User: The target is a cupin domain-containing protein from a candidate division WOR-3 bacterium, possibly just one domain: MKIKKIEEVKPEIPQMPGTKNVTIQWLFTKNDGAPHYAMRLFTIKPGGEIPVHSHTDMEHEILIIEGEAMMKDGISEVLVKRGDALLILPNEKHGFTNNSNIPFRFICVIPLLK

The starting antibody Fv is: VH: QVQLQESGPGLVKPSETLSLTCTVSGGSFSSGYFYLGWIRQPPGKGLEWIGSIITTGRTNYNPSLKSRVTISVDTSKNQFSLKMNSMTAADTAVYYCARSGAEKIYRGTYRRMLGFSYWGQGTLVTVSS VL: QSALTQPPSVSGAPGQRVAISCTGSSADPGSPNYIHWYQQLPRTAPKLLIYGNKYRPSGVPDRFSGSQSGTSASLVITGLQPEDEADYFCQSYDANTYHWVFGTGTKVTVL

Co-folded model of the target and the binder:
Amino acid sequence: MKIKKIEEVKPEIPQMPGTKNVTIQWLFTKNDGAPHYAMRLFTIKPGGEIPVHSHTDMEHEILIIEGEAMMKDGISEVLVKRGDALLILPNEKHGFTNNSNIPFRFICVIPLLK
Amino acid sequence: QVQLQESGPGLVKPSETLSLTCTVSGGSFSSGYFYLGWIRQPPGKGLEWIGSIITTGRTNYNPSLKSRVTISVDTSKNQFSLKMNSMTAADTAVYYCARSGAEKIYRGTYRRMLGFSYWGQGTLVTVSS
Amino acid sequence: QSALTQPPSVSGAPGQRVAISCTGSSADPGSPNYIHWYQQLPRTAPKLLIYGNKYRPSGVPDRFSGSQSGTSASLVITGLQPEDEADYFCQSYDANTYHWVFGTGTKVTVL
């Protein structure tokens, strides 16, 4: 069993291009011995964004734990906030814009693909 | 039922400023989560998006028109407006106002749709001396 | 600014199938390029016909359908009827710049 404090996990810049004021913390992944899923914590600072993008062969299971942001998919926009859970299926476009003055943070679980 | 009505002058002199107002009725404007847009159509031609605004005041403009366009909203009157400076004969067109739709997600939460679901009847603006 | 190109006109007899293409100049990977379609009957305002490539608003008959493949989208009308004679516009929305772009328009003639 492994236990981590999120404050002790080093924030990194996401490798995905076009993010603004976004950090990722890899809470558990393959390097920790997780065989099937990675658990990640994203933080979007005020005025930051994750641009609209999609993935062909993975889903995202998301829980908003702090703040609010505009979720955008190119068809619609909706404000998501602390306590909202999101399922984003393969090929579904998604992005987030934090227009608020507090951090927006969410847990994101993805499958580990071979 | 949501209804939109354009109002303003049908004739504008060259080099002057066009000012149009759209009145929205049949729905809550002040609590709405909508895009409000201006679109024009020269006679016999296609549609051109001029710009959009949300009720909090954020605007987005067609880059080819941005230098001479201002869109504003007055939530107390359920109105939004278009100003277009330096009018020329090429700006003669039918001017439409439009509003996006909303889709319920769960109680108290709506998606702001990006297609323009509601349109005014349009108003012809002629630029002539 | 990428224009959306449509054929200027298409025609068909009643009961036939017509298709209208909508082609963008942008090929950006992951670009939010969903296509919306509008019908404009003579001397009327446009009406939203299809949104998000393929979804029909309430009240739009199922003989109207949309699809997207690569950088091209298509509106298909099956069982063509005289009242379908209108102009049809595609429209894209860029979720990163918040820009709406309309296509060049297609006149559908029912023979």

How does it sit?

Advisor: It centres on target G74 to V78, where a loop runs into a strand. I number each chain sequentially, marking heavy-chain residues H: and light-chain residues L:; target residues have no prefix. In CDR-H3, H:L114 and H:R112 pair backbone to backbone with I75 and E77. Target E77 also forms a salt bridge with H:R112 and hydrogen bonds with H:Y35 and L:Y93, while L:Y34 and L:Y51 lie against I75. Every structure here, and every gain, loss or tie, is computed rather than measured.

User: What does H:L114M/L:Y34R do?

Advisor: H:L114 covers target G74 through E77, and L:Y34, in CDR-L1, rests on G74, I75 and K93. The variant is predicted to diminish binding. No reliable pose emerges. Arginine may fit poorly beside the positive K93, but either edit could be responsible.

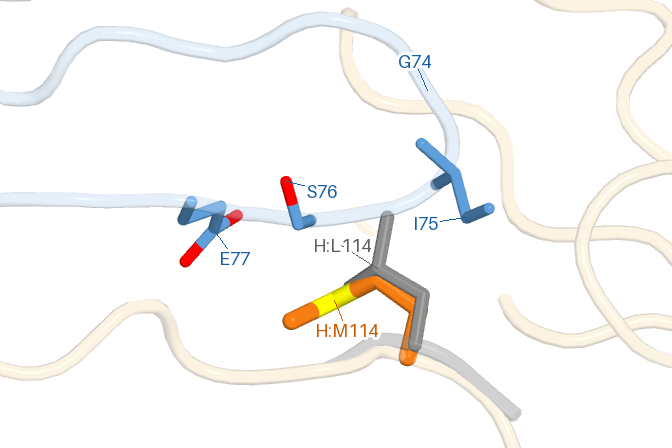
H:L114M beside target G74, I75, S76 and E77, with the old side chain gray, the new one orange and target residues blue. The close-ups each come from a single predicted structure, whose polar contacts are dashed; the discussion ignores those that don't recur across predictions.

User: And H:I105L/L:Y98I?

Advisor: H:I105 grazes target V78, while L:Y98, in CDR-L3, brushes K72, E77 and T97. Expected affinity stays about level, so the parent sequence, the best so far, stands. H:L105 still grazes V78, L:I98 makes no lasting contact, and the L:A95 backbone gains a hydrogen bond to K72. Both positions seem peripheral.

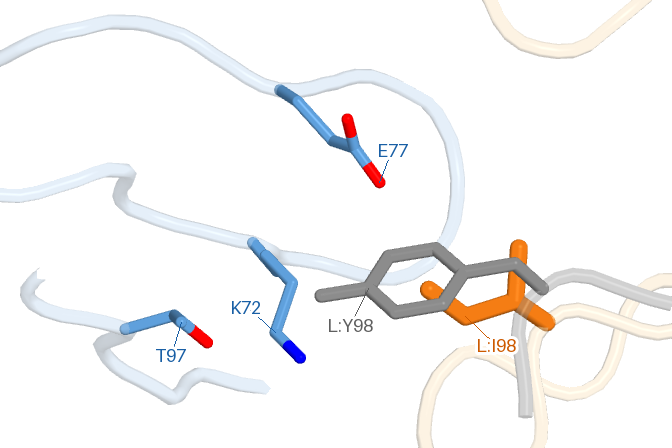
L:Y98I near target K72, E77 and T97.

User: What about H:R112I alone?

Advisor: This arginine holds target E77 by both backbone and salt bridge. Binding is predicted to be essentially unchanged, and the edit is not kept. Isoleucine preserves the backbone bond and meets M70, while H:Y33 picks up E68, M70 and L79. These gains may offset losing the salt bridge and the hydrogen bonds from H:Y106 to D84 and L:Y93 to E77.

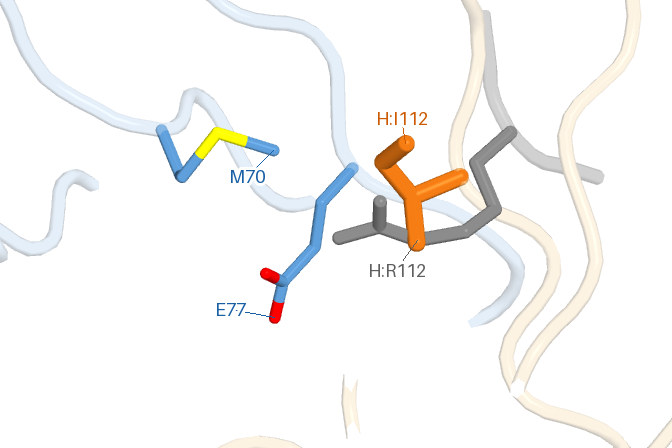
H:R112I with target M70 and E77.

User: How does H:R111P/L:Y34F/L:N96R fare?

Advisor: H:R111 hydrogen-bonds to target S76 and leans on V78, L:Y34 covers G74, I75 and K93, and L:N96 bonds to the V52 backbone. These edits are expected to reduce affinity sharply. The model finds no convincing pose. Proline removes a hydrogen-bonding side chain and may distort CDR-H3, though its share is unclear.

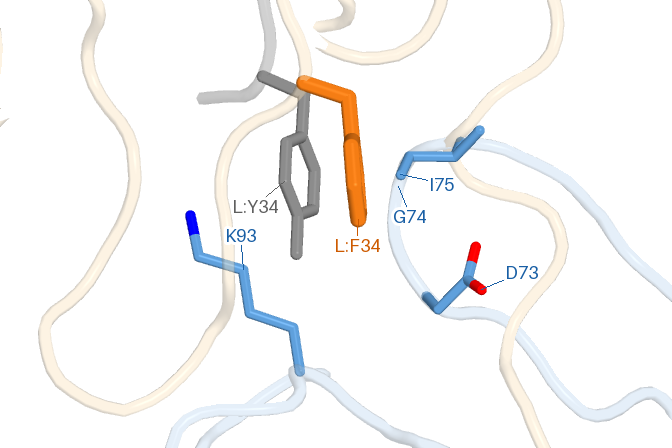
L:Y34F laid onto the parent's pose, by target D73, G74, I75 and K93.

User: And H:Y35F/H:R58F?

Advisor: H:Y35, in CDR-H1, touches and hydrogen-bonds to target E77, which H:R58 in CDR-H2 only skims. The pair is predicted to diminish binding. H:F35 still touches E77 but has no hydroxyl to offer, and H:F58 makes no stable contact. The carboxylate probably prefers polar neighbours.

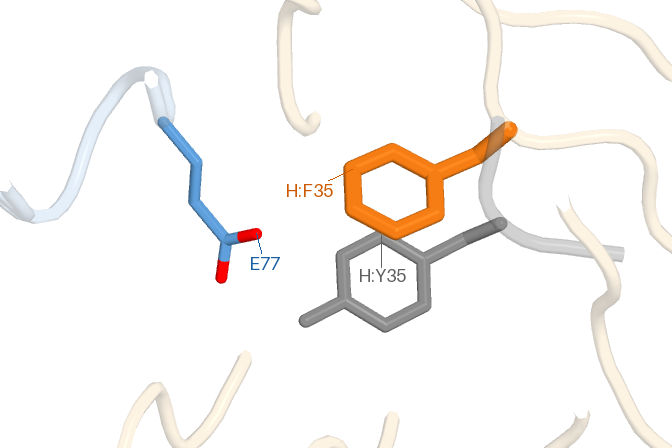
H:Y35F against target E77.

User: What happens with H:Y35L/H:Y110L/L:N96Y?

Advisor: H:Y35 bonds to target E77, H:Y110 lightly touches E77 and V78, and L:N96 bonds to the V52 backbone. Expected affinity is greatly reduced. With no dependable pose, the cause is uncertain, though leucine cannot supply the hydrogen bond to E77.

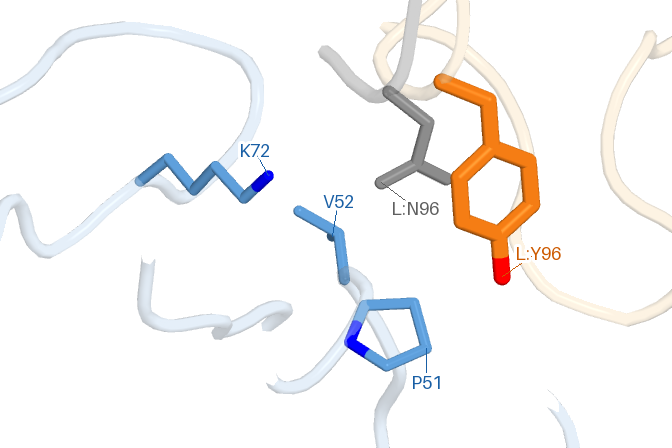
L:N96Y laid onto the parent's pose, near target P51, V52 and K72.

User: What about L:P32G?

Advisor: This CDR-L1 proline just reaches target K93. The edit leaves predicted binding much as it is and is set aside. Glycine makes the same faint contact, suggesting the ring contributes little.

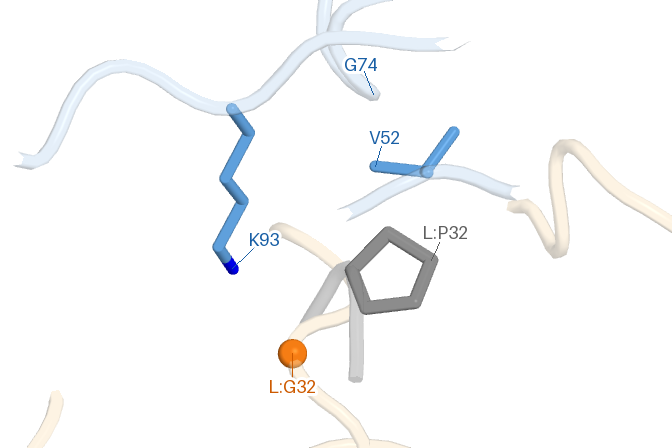
L:P32G near target V52, G74 and K93.

User: And H:L114H/L:N96S?

Advisor: H:L114 lies along target G74 to E77, and L:N96 bonds to the V52 backbone. This variant is predicted to boost binding and becomes the parent sequence. Histidine keeps the backbone pairing and adds hydrogen bonds to E77 and the I75 backbone. H:R112 now also packs against E77, while L:Y93 loses its bond there and L:S96 has no regular partner. A polar ring plausibly suits this site, although the serine's effect cannot be separated.

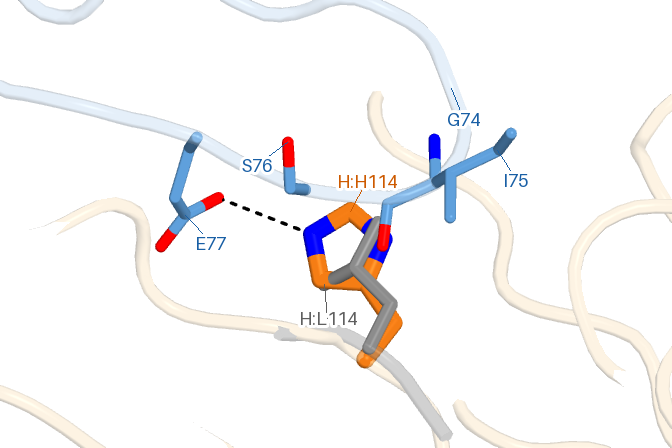
H:L114H alongside target G74, I75, S76 and E77.

User: What does H:H114Y do?

Advisor: The histidine rests on target I75 and S76, bonding to I75 and E77. Tyrosine is expected to enhance affinity and is carried forward. It spans G74 through E77, retains the I75 backbone pairing, and hydrogen-bonds to E77 and the S76 backbone. The L:A95 backbone also bonds to K72. Tyrosine seems to combine leucine's coverage with histidine's polarity.

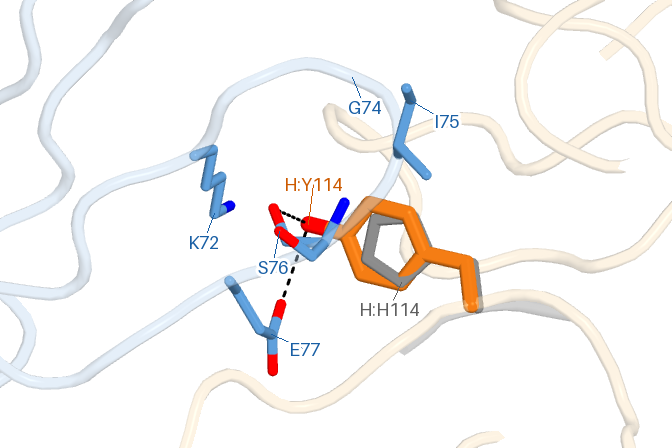
H:H114Y with target K72, G74, I75, S76 and E77.

User: How about H:R112I/L:Y98H on this parent?

Advisor: H:R112 grips target E77 through backbone, packing and charge, while L:Y98 grazes K72, T97 and N99. Together the edits are predicted to diminish binding, so they are dropped. H:I112 keeps only the backbone bond, and L:H98 has no persistent contact. Also lost are a salt bridge from H:R58 to E77 and the packing of H:Y106 on D84 and L:Y55 on I75. Unlike in the earlier H:R112I variant, no new contacts compensate, which may explain the difference.

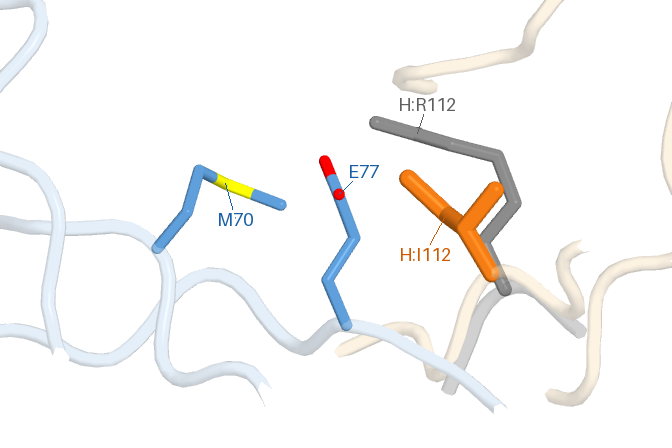
H:R112I near target M70 and E77.

User: And H:Y35S/L:P32D/L:A95D?

Advisor: H:Y35 bonds to target E77, while the backbones of L:P32 and L:A95 now bond to K93 and K72, respectively. A steep reduction in affinity is expected. No trustworthy pose is found. Serine is probably too short to reach E77, though the aspartates could also contribute.

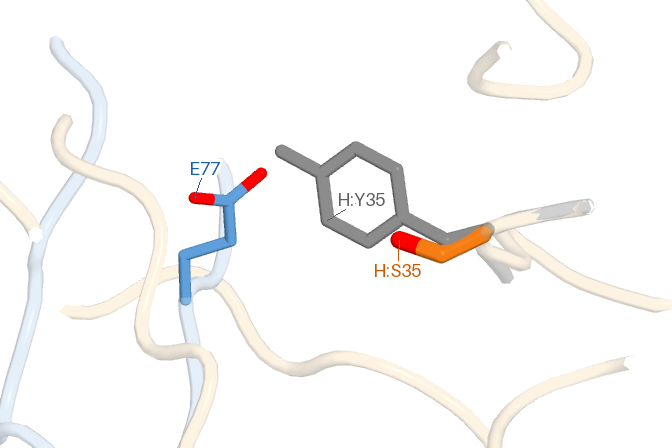
H:Y35S laid onto the parent's pose, beside target E77.

User: What about H:M113F/L:A95L/L:Y98H?

Advisor: H:M113 sits on target S76, the L:A95 backbone bonds to K72, and L:Y98 brushes K72, T97 and N99. The combination is predicted to boost binding, making it the parent sequence. H:F113 covers both I75 and S76, and L:L95 trades the K72 bond for packing against V52 and G74. L:H98 only skims K72, and L:Y55 leaves I75. Added nonpolar contact is a likely reason, but no edit is isolated.

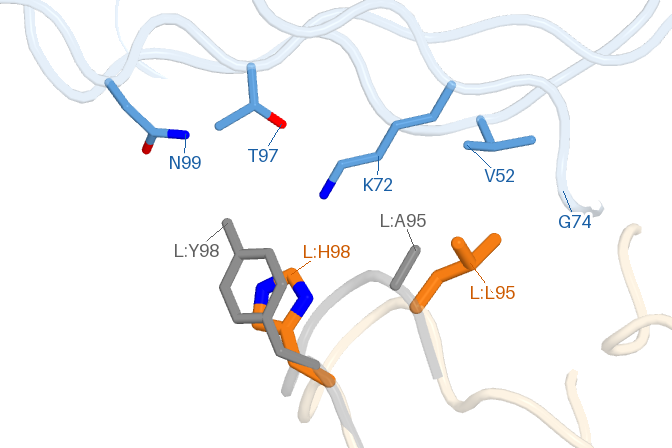
L:A95L and L:Y98H among target V52, K72, G74, T97 and N99.

User: And L:Y34R/L:G52R?

Advisor: L:Y34 lies over target G74, I75 and K93, and L:G52, in CDR-L2, grazes I75. The variant is expected to reduce affinity substantially. The pose shifts: L:R52 presses on I75, which L:R34 hardly reaches. H:Y33 gains E68 and L79, but H:Y106 leaves D84 and H:R112 loses its E77 salt bridge. Long charged side chains probably suit the surroundings of I75 poorly.

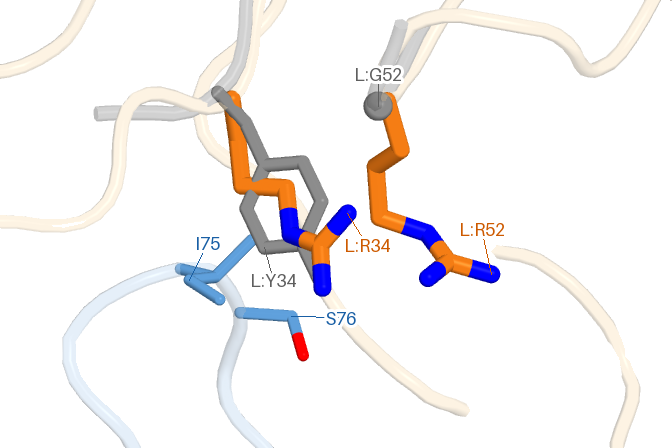
L:Y34R and L:G52R near target I75 and S76, with the old binder laid onto the new pose.

User: What about L:Y34F/L:G52K?

Advisor: The same tyrosine and glycine flank target I75. Predicted binding is severely diminished. There is no credible pose to inspect. Since phenylalanine keeps the ring, lysine crowding is a suspect, but the missing hydroxyl may matter too.

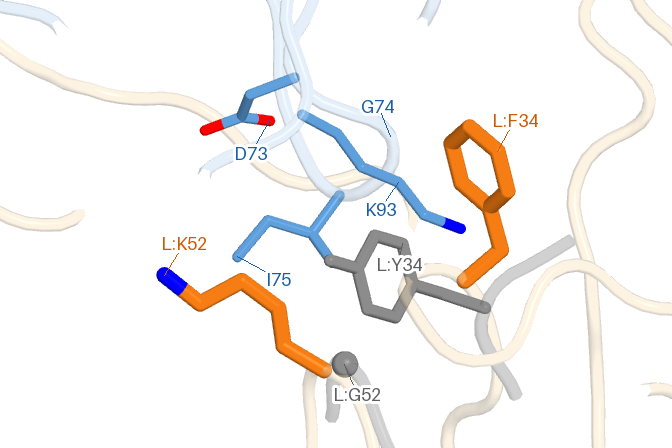
L:Y34F and L:G52K laid onto the parent's pose, by target D73, G74, I75 and K93.

User: And H:I54L/H:G115F?

Advisor: Neither H:I54 in CDR-H2 nor H:G115 in CDR-H3 consistently touches the target. The pair is expected to enhance affinity and is kept. H:L54 remains out of contact, H:F115 grazes I75, and L:L95 loses G74. These contacts do not explain the gain.

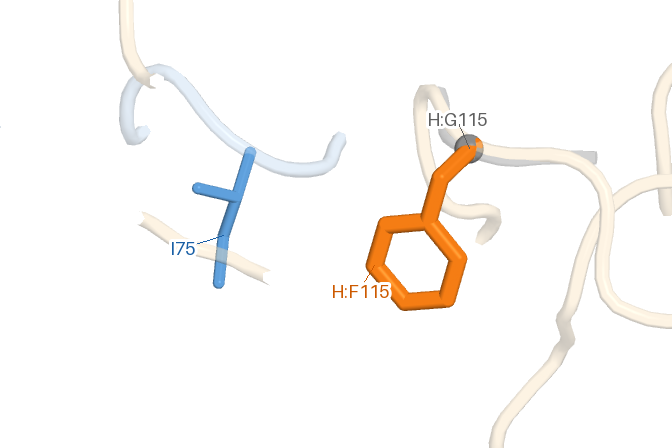
H:G115F near target I75.

User: Which design comes out best?

Advisor: That last variant, which carries H:I54L/H:M113F/H:L114Y/H:G115F/L:A95L/L:N96S/L:Y98H. It has a confidently modelled interface and is predicted to bind far better than the start: VH: QVQLQESGPGLVKPSETLSLTCTVSGGSFSSGYFYLGWIRQPPGKGLEWIGSILTTGRTNYNPSLKSRVTISVDTSKNQFSLKMNSMTAADTAVYYCARSGAEKIYRGTYRRFYFFSYWGQGTLVTVSS VL: QSALTQPPSVSGAPGQRVAISCTGSSADPGSPNYIHWYQQLPRTAPKLLIYGNKYRPSGVPDRFSGSQSGTSASLVITGLQPEDEADYFCQSYDLSTHHWVFGTGTKVTVL

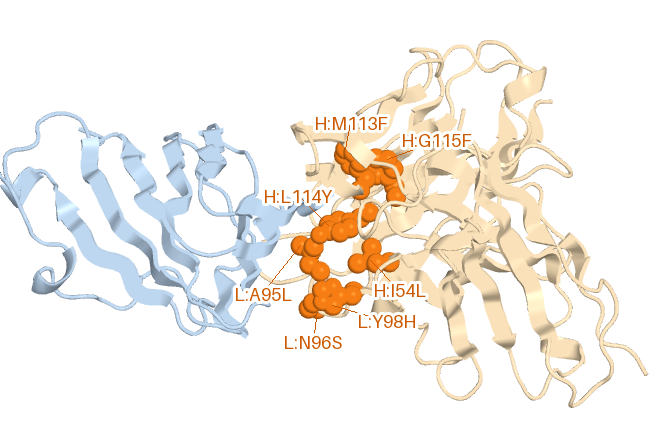
The whole final complex, with the target pale blue, the binder pale orange and side chains that differ from the start as orange spheres.

User: What does this target want from a binder?

Advisor: The predictions favor backbone pairing with target I75 and E77, with tyrosine at H:114 supplying both coverage and a hydrogen bond, the one gain traced to a single edit. They favor hydrogen-bond donors and positive charge around E77, from H:Y35, H:R58 and H:R112, and aromatic rings around I75, from H:F113, L:Y34, L:H36 and L:Y51. At the edges, H:R111 engages D73 and S76, H:Y106 bonds to D84, and the nonpolar L:L95 meets V52.

They argue against stripping polar partners from E77 without compensation, replacing H:Y35 or L:Y34, putting proline at H:111, or placing long positive side chains at L:52. Those cautions come from combined edits, so the blame on any one position remains an inference.